# Interface mutations in a nanobody designed against a Gillisia STAS/SEC14 domain-containing protein

The target, a STAS/SEC14 domain-containing protein from Gillisia, was represented by this sequence: MIEKITEFYRMEFYDSYVIIEANANIVVNSAIAEKTIQTILDQFNGKKFVLISNRTSNYTLKLDAYSPGILKKVKGIAIVSKNEEVRKNAILEQEKFDSSFAFFENLDDAKHWAENFFVSY

The starting binder was this nanobody (VHH): QVQLQESGGGLVQPGSSLRLSCAASGFRISKYNMHWVRQAPGKGPEWVSSISAYTDKTNYATSVKGRFSISRDNPSKTLYLQMNSLRPEDSAVYYCAADFYFGPKPRLSLFAYRGQGTQVTVSS

Structure prediction before any mutation:
Amino acid sequence: MIEKITEFYRMEFYDSYVIIEANANIVVNSAIAEKTIQTILDQFNGKKFVLISNRTSNYTLKLDAYSPGILKKVKGIAIVSKNEEVRKNAILEQEKFDSSFAFFENLDDAKHWAENFFVSY
Amino acid sequence: QVQLQESGGGLVQPGSSLRLSCAASGFRISKYNMHWVRQAPGKGPEWVSSISAYTDKTNYATSVKGRFSISRDNPSKTLYLQMNSLRPEDSAVYYCAADFYFGPKPRLSLFAYRGQGTQVTVSS
């Protein structure tokens, strides 16, 4: 596990997935999302991965954050939250993402999902 | 625009069979867990069955296991519930629903989409 902290996110990197947590009170738009995804792509160095968005802080996600093209190496996204408004917004996010999209209320379930994501053959 | 439309309900005698259909539009059902839920008059909703996104793994409530069978056809965006050996206590409005919640147990409050329902009445 490798940890990276930026102005916008705390990230924990595992072999085939990353857990990201946005800092409080930020607005995540396409520009921030692209910079964040590029940092993640550099860490995985061409390997496919899934992303766990652990939504523990109050922040705003703009739907333009799901820019096509740069997300092609992200094979799945999981949203982790107990907040109903986050879940309702995640329905809209699901429609913007072309690959596997999952919702969980706790991080351990999302980690289990991610750890088994590429094993199923 | 997302829609789920149930059909195939009716009035039947105990021991009969019915097949419910749920037609989806506006989304790809293969990306969602699909569910059947029923609600009898004056009672809360009861989860009946699910078929998992991607894997098609099925699960059933104890009260219907062995009698009901869930299936789906992803190209036609249609979910099915085959109901055999129907009993009077199976009488309810049957709804189909979709979610992307992958926790260990069904959570009815977390459905992303739900249909209007089809009435099933089982009486002598």
């Amino acid at each position: 596990m490798i940890e990276k902290i930026t102005e916008f996110y705390r990230m924990e990197f595992y072999d085939s997935y990353v857990i990201i947590e946005a800092n409080a009170n930020i607005v995540v738009n396409s520009a921030i999302a692209e910079k964040t995804i590029q940092t993640i792509l550099d860490q995985f160095n061409g390997k496919k991965f899934v992303l766990i968005s652990n939504r523990t802080s109050n922040y705003t996600l703009k739907l333009d954050a799901y820019s096509p093209g740069i997300l092609k190496k992200v094979k799945g996204i999981a949203i982790v939250s107990k907040n109903e408004e986050v879940r309702k917004n995640a329905i809209l996010e699901q429609e913007k993402f072309d690959s596997s999209f999952a919702f969980f209320e706790n991080l351990d379930d999302a980690k289990h999902w991610a750890e088994n994501f590429f094993v199923s053959y | 625009q997302v829609q789920l439309q149930e059909s195939g309900g009716g009035l039947v005698q105990p021991g009969s069979s019915l097949r419910l259909s749920c037609a989806a539009s506006g989304f790809r059902i293969s990306k969602y867990n699909m569910h059947w839920v029923r609600q009898a008059p004056g009672k809360g909703p009861e989860w009946v069955s699910s078929i998992s996104a991607y894997t098609d793994k099925t699960n059933y409530a104890t009260s219907v296991k062995g009698r009901f069978s869930i299936s789906r056809d992803n190209p036609s965006k249609t979910l099915y519930l085959q109901m055999n050996s129907l009993r009077p206590e199976d009488s309810a409005v049957y709804y189909c629903a979709a979610d992307f919640y992958f926790g260990p147990k069904p959570r009815l409050s977390l459905f992303a989409y739900r249909g209007q329902g089809t009435q099933v009445t089982v009486s002598s």

The site comprised a target strand, S100 to F104, its flanking loops, and a helical face bearing R87, A90, I91 and Q94. The binder's CDR3 loop made most of the contacts, with CDR1 and CDR2 supplying the rest. Residues are numbered sequentially along each chain, not by an antibody scheme.

All structures and binding outcomes described here were predicted by computation, and none was measured experimentally. Each step mutated the best design so far, called the reference, and was compared with it.

## 1. K31N+F100Y

In CDR1, K31 hydrogen-bonded to the backbone of target F97. In CDR3, F100 lay against target A90, I91, F101, A102 and F103, sharing a backbone hydrogen bond with the last. Predicted affinity was much lower for K31N+F100Y, and the starting design remained the reference. No reliable pose emerged. Asparagine may have been too short to reach the target backbone, or tyrosine's hydroxyl ill suited to a nonpolar patch.

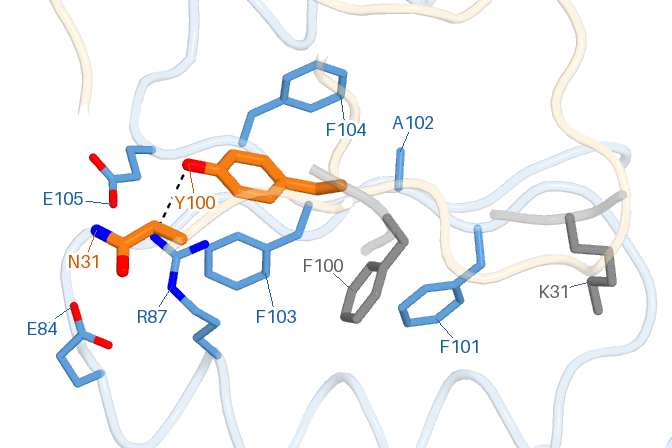
Binder K31N+F100Y with target E84, R87 and F101 to E105, showing old side chains in gray, new ones in orange and target residues in blue. In every panel, a dashed line is a polar contact in that particular model; the text follows the consensus of the predictions, so the two can differ.

## 2. L110G

L110G removed a CDR3 side chain that rested on target R87 and E105. The variant had far lower predicted affinity and was discarded. Its position on the target was uncertain, but glycine probably sacrificed packing against the aliphatic parts of these charged residues while making the loop more flexible.

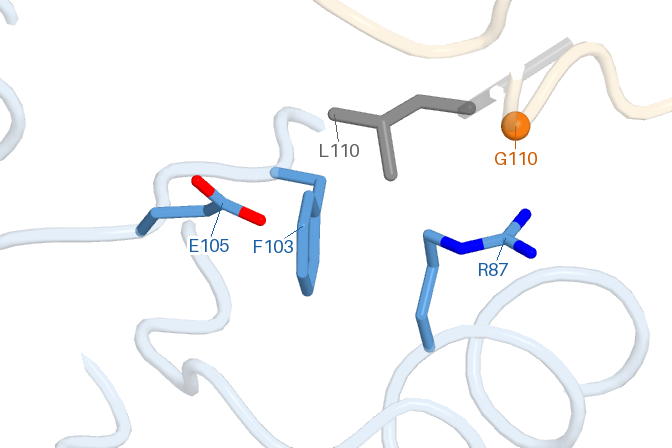
Binder L110G laid onto the reference pose, with target R87, F103 and E105.

## 3. F100E

F100E substituted glutamate for the binder ring that bridged the target's helix and strand. Predicted affinity fell sharply, leaving the reference unchanged. New contacts could not be assigned. A likely cause was the cost of stripping water from a carboxylate among nonpolar groups such as target A90, I91 and F103.

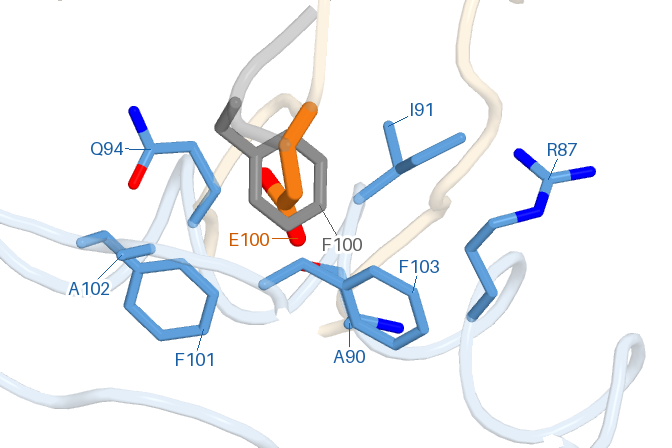
Binder F100E superimposed on the reference pose, with target residues including A90, I91, F101 and F103.

## 4. R107Y+L110D

Binder R107 formed a salt bridge with target E105, while L110 touched both that glutamate and target R87. R107Y+L110D gave much lower predicted affinity and was not retained. Although no dependable complex was obtained, the chemistry suggested two penalties: tyrosine could not preserve the salt bridge, and aspartate would bring a like charge near target E105.

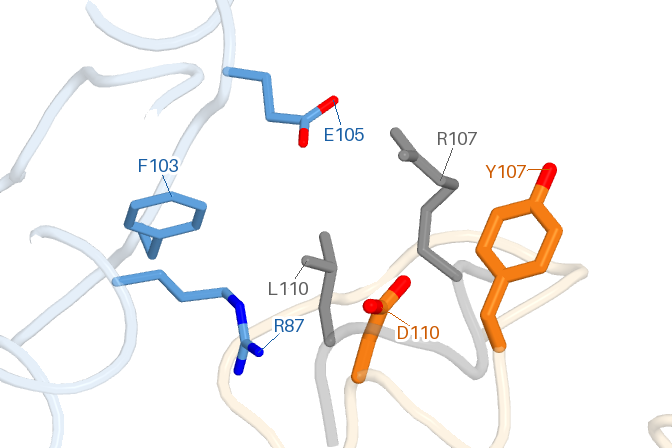
Binder R107Y+L110D placed on the reference pose, beside target R87, F103 and E105.

## 5. G103W

G103, in CDR3, only grazed target F104 and D109. With G103W, predicted affinity was far lower, so glycine stayed. The variant could not be placed with confidence. There may have been too little room for an indole, or the loop may have needed backbone angles that glycine adopts most easily.

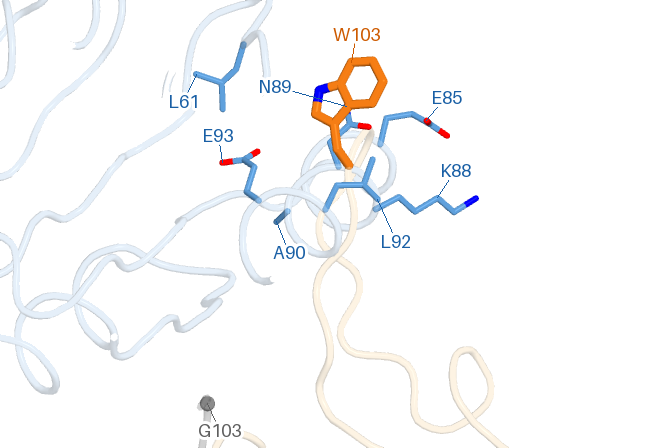
Binder G103W laid onto the reference pose, with target residues including K88, N89, L92 and E93.

## 6. F100N+Y101P

This step altered binder F100, between the target's helix and strand, and its neighbour Y101, which lay against target F103 and F104. Together the mutations lowered predicted affinity greatly, and neither was kept. No trustworthy pose resulted. Asparagine offered little nonpolar surface, and proline could have distorted the segment that paired with the target strand, but their effects were not separable.

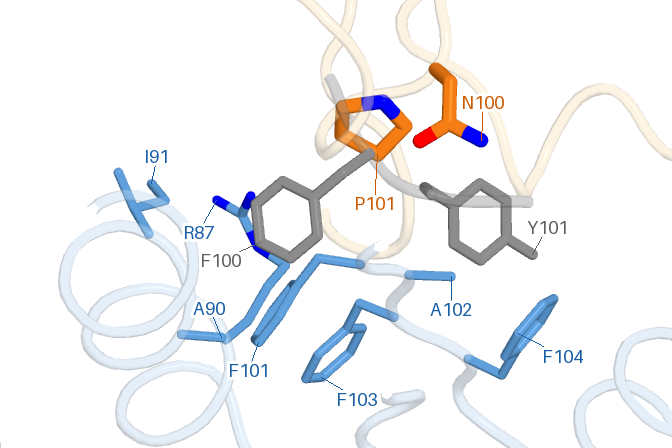
Binder F100N+Y101P with target R87, A90, I91 and F101 to F104.

## 7. S109R+Y113F

Further along CDR3, S109 made marginal contact with target R87, and Y113 leaned on target I91. The reference held, as S109R+Y113F had much lower predicted affinity. Its contacts were unresolved. The new arginine might have been repelled by target R87, although loss of the tyrosine hydroxyl could also have mattered.

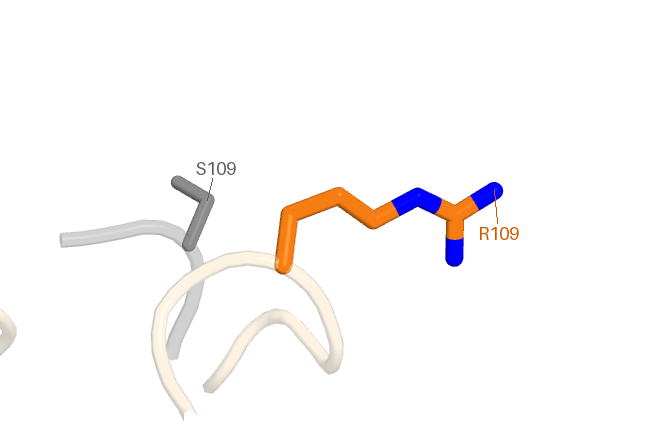
Binder S109R laid onto the reference pose, with no target residue close enough to be drawn.

## 8. G103F

G103F put a phenyl ring where the binder's glycine had lightly brushed target F104 and D109. A large drop in predicted affinity followed, and the mutation was set aside. No binding mode was well supported. The parallel with tryptophan suggested a problem with added bulk or with losing glycine's backbone freedom.

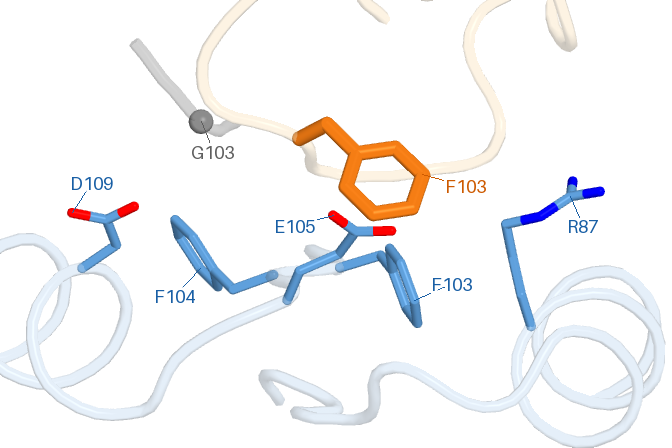
Binder G103F superimposed on the reference pose, with target R87, F103, F104, E105 and D109.

## 9. Y113P

Y113P replaced the tyrosine at the end of CDR3 that contacted target I91. Predicted affinity was far below that of the reference, which was retained. With no reliable pose, the cause could only be inferred: proline removed both an aromatic ring and a backbone hydrogen-bond donor, and may have deformed the base of the loop.

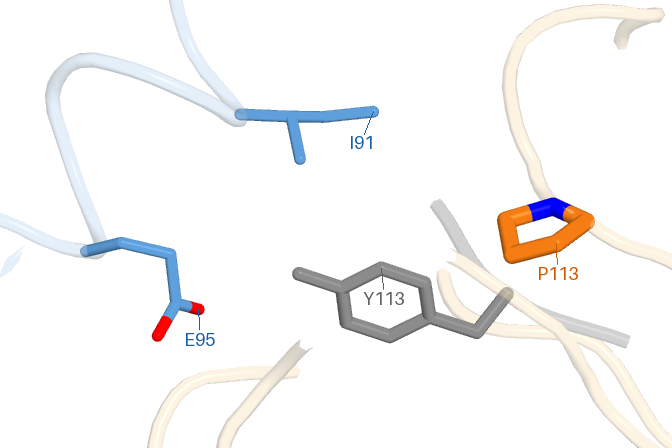
Binder Y113P with target I91 and E95.

## 10. A112V

Binder A112 also touched target I91, and A112V enlarged its methyl group to a branched side chain. Predicted affinity was higher, and this variant became the reference. V112 kept the contact with target I91, while binder F100 no longer packed against target A102. Valine gained no new partner, so the benefit plausibly came from covering the same hydrophobic residue more fully.

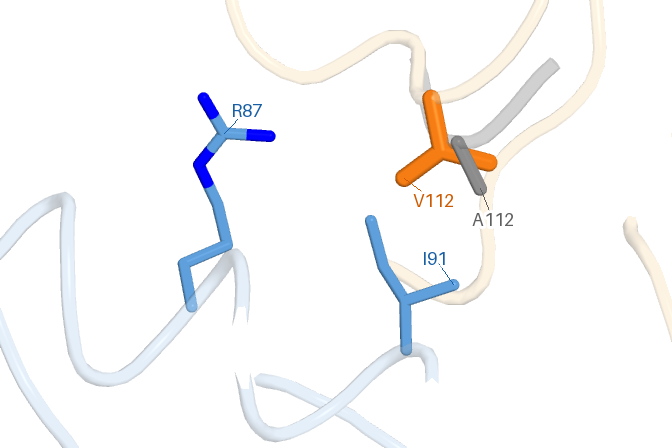
Binder A112V with target R87 and I91.

## 11. K31Q

In the new reference, binder K31 lay against target Q94 and formed hydrogen bonds with it and with the backbone of target F97. K31Q resulted in much lower predicted affinity and was dropped. Its interface could not be defined. Glutamine can donate hydrogen bonds, but it is shorter than lysine and uncharged, and probably engaged the backbone carbonyls less well.

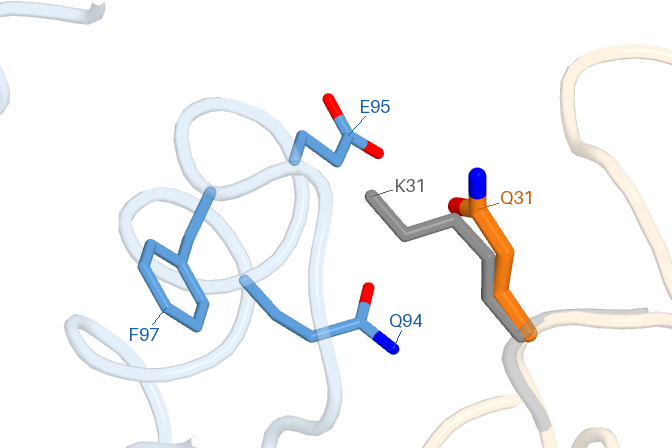
Binder K31Q placed on the reference pose, with target Q94, E95 and F97.

## 12. N33H+Y101F

N33, in CDR1, had no persistent contact with the target, whereas binder Y101 covered target F103 and F104. For N33H+Y101F, predicted affinity was far lower, and the reference stood. No credible pose was found, and the earlier contacts did not explain the loss, since phenylalanine preserved the ring. Either the missing hydroxyl or an effect of histidine on the binder's own packing could have been responsible.

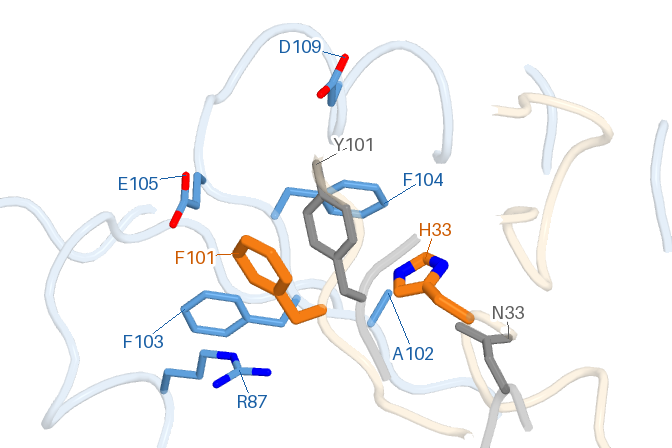
Binder N33H+Y101F with target R87, A102 to E105 and D109.

## 13. Y32F+Y101L

Binder Y32 both packed against and hydrogen-bonded to target Q94, and Y101 met the aromatic pair of target F103 and F104. Y32F+Y101L was rejected after a steep fall in predicted affinity. The new arrangement was uncertain. Removing the hydroxyl at position 32 may have cost a hydrogen bond, while leucine at 101 lacked a flat face for aromatic packing; neither change was tested alone.

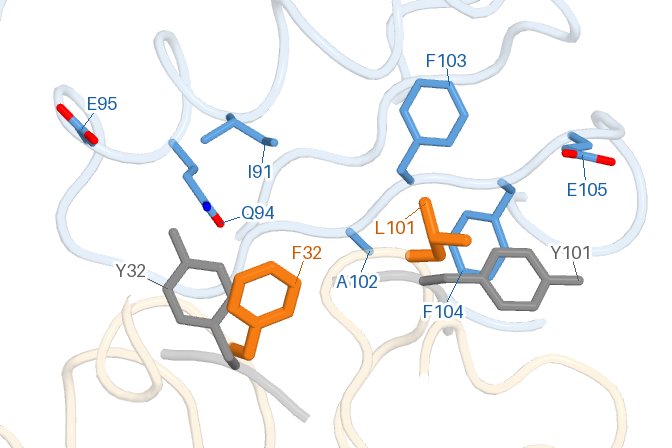
Binder Y32F+Y101L with target residues including Q94, F103 and F104.

## 14. F100W+F111S

Binder F100 now contacted target A90, I91, Q94, F101 and F103, while F111 scarcely reached target R87. Predicted affinity was much lower with F100W+F111S, and the A112V design remained the reference. The complex could not be modelled confidently. Tryptophan may have overfilled the space between helix and strand, or serine may have deprived CDR3 of internal support.

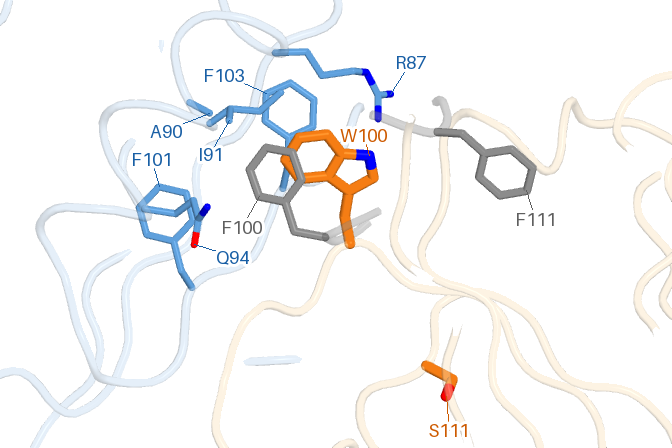
Binder F100W+F111S with target R87, A90, I91, Q94, F101 and F103.

## 15. F100I

F100I exchanged the same binder ring, seated between the target's helix and strand, for a smaller aliphatic group. This raised predicted affinity, and the mutation was carried forward with A112V. I100 packed against target A90, I91, Q94 and F103 and kept the backbone hydrogen bond to F103. Contact with target F101 was absent from this model, as was the hydrogen bond between binder Y32 and target Q94.

The contacts alone therefore did not explain the gain. Isoleucine may have fitted more comfortably, and its β-branching favors the extended backbone used in strand pairing. A preference for a compact hydrophobe would also fit the loss with glutamate and the less clear-cut paired results with tyrosine, asparagine and tryptophan.

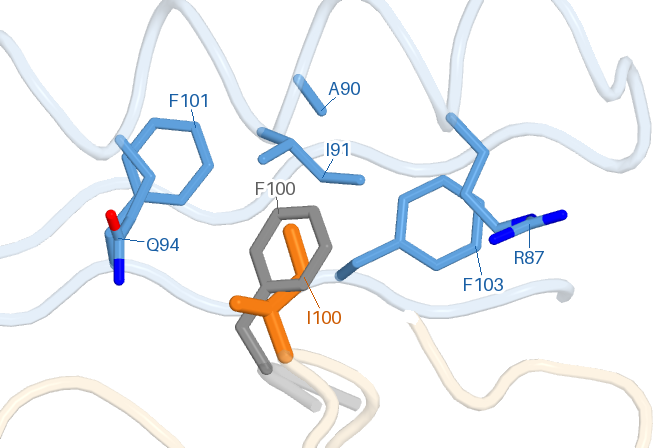
Binder F100I with target R87, A90, I91, Q94, F101 and F103.

## 16. I29F+S109D

I29, in CDR1, made no lasting target contact, and binder S109 only skimmed target R87. I29F+S109D had higher predicted affinity, and both mutations entered the reference. F29 still lacked a steady partner, and binder D109 remained at the fringe of target R87. Elsewhere, binder R28 gained a salt bridge with target D98, K31 exchanged a hydrogen bond to the backbone of target Q94 for one to that of target S99, and L110 lost contact with target E105.

Phenylalanine may have repositioned CDR1, and aspartate may have been attracted to target R87, but neither could be credited separately.

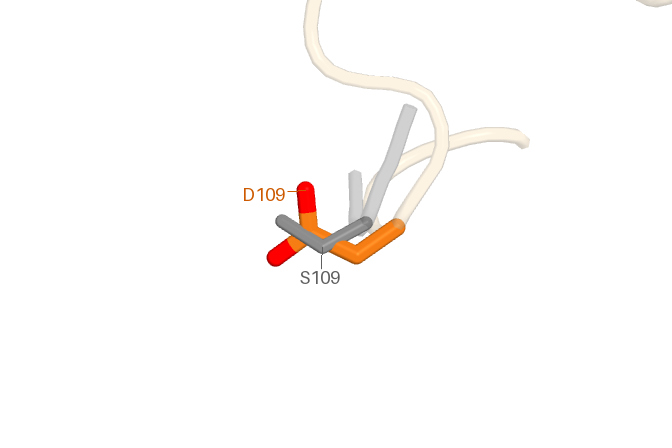
Binder S109D, with no target residue near enough to be drawn.

## 17. G103Y

Binder G103 was at this point in glancing contact with target F103, F104 and D109. G103Y left predicted affinity far lower and was not adopted. As with tryptophan and phenylalanine, no reliable pose was obtained. Crowding and a need for glycine's flexibility both remained plausible, because only large aromatic replacements had been tried.

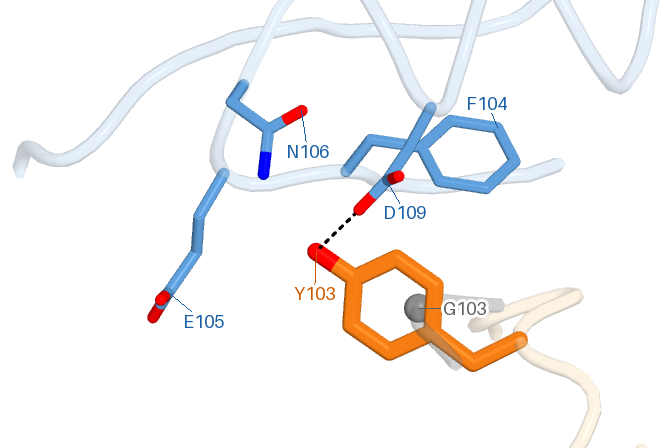
Binder G103Y with target F104, E105, N106 and D109.

## 18. K31Y

Binder K31 rested on target Q94 and hydrogen-bonded to the backbones of target F97 and S99. Much lower predicted affinity accompanied K31Y, so lysine was kept. The tyrosine's contacts could not be established. Like glutamine and asparagine, it lacked a long, flexible, positively charged side chain, which probably suited the carbonyls of this target loop.

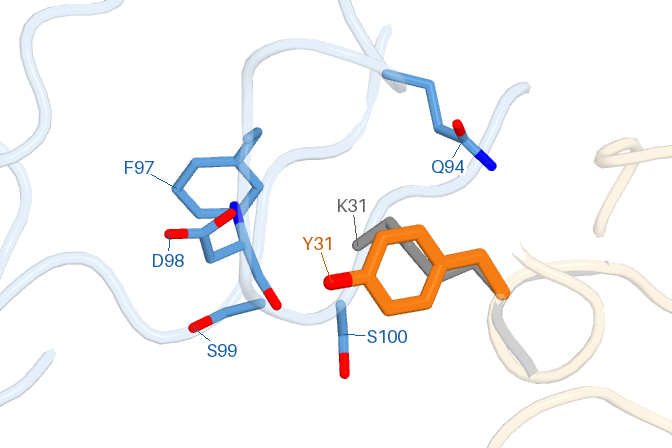
Binder K31Y laid onto the reference pose, with target Q94 and F97 to S100.

## The resulting design and the preferences of the site

The best design overall came from step 16 and carried I29F+F100I+S109D+A112V. Its interface was modelled with confidence, and its predicted affinity was far higher than that of the starting nanobody.

Its sequence was: QVQLQESGGGLVQPGSSLRLSCAASGFRFSKYNMHWVRQAPGKGPEWVSSISAYTDKTNYATSVKGRFSISRDNPSKTLYLQMNSLRPEDSAVYYCAADIYFGPKPRLDLFVYRGQGTQVTVSS

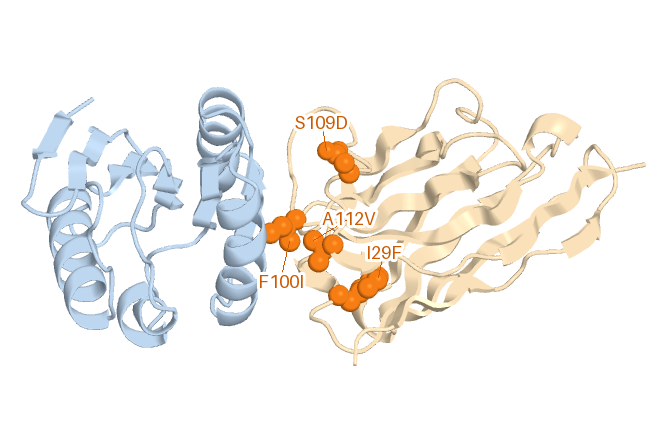
The final complex, with the target in pale blue, the binder in pale orange and the side chains that differ from the start as orange spheres.

The predictions favored a hydrophobic CDR3 segment paired with the target strand. Binder I100 and F102 both formed backbone hydrogen bonds with target F103, and Y101 and F102 laid their rings along the strand. Isoleucine was the best residue tried at 100, where it spanned helix and strand and, in the final model, also touched target F101. Valine was preferred to alanine at 112, against target I91.

Around this core, the favored binder offered positive side chains: R28 to target D98 and the E95 backbone, K31 to the backbones of target F97 and S99, and R107 to target E105. Binder Y32, Y54 and L110 added packing against target Q94, S100 and R87, respectively. Binder F29 and D109 were supported only as a pair.

Single mutations argued against a negative charge at binder position 100, aromatic bulk in place of G103, glutamine or tyrosine in place of K31, glycine at 110 and proline at 113. Every variant that changed Y101 also fared poorly, though always alongside another mutation. Overall, the predictions favored closely fitting aliphatic side chains against the target helix, with the strand pairing and the surrounding lysine and arginine contacts preserved.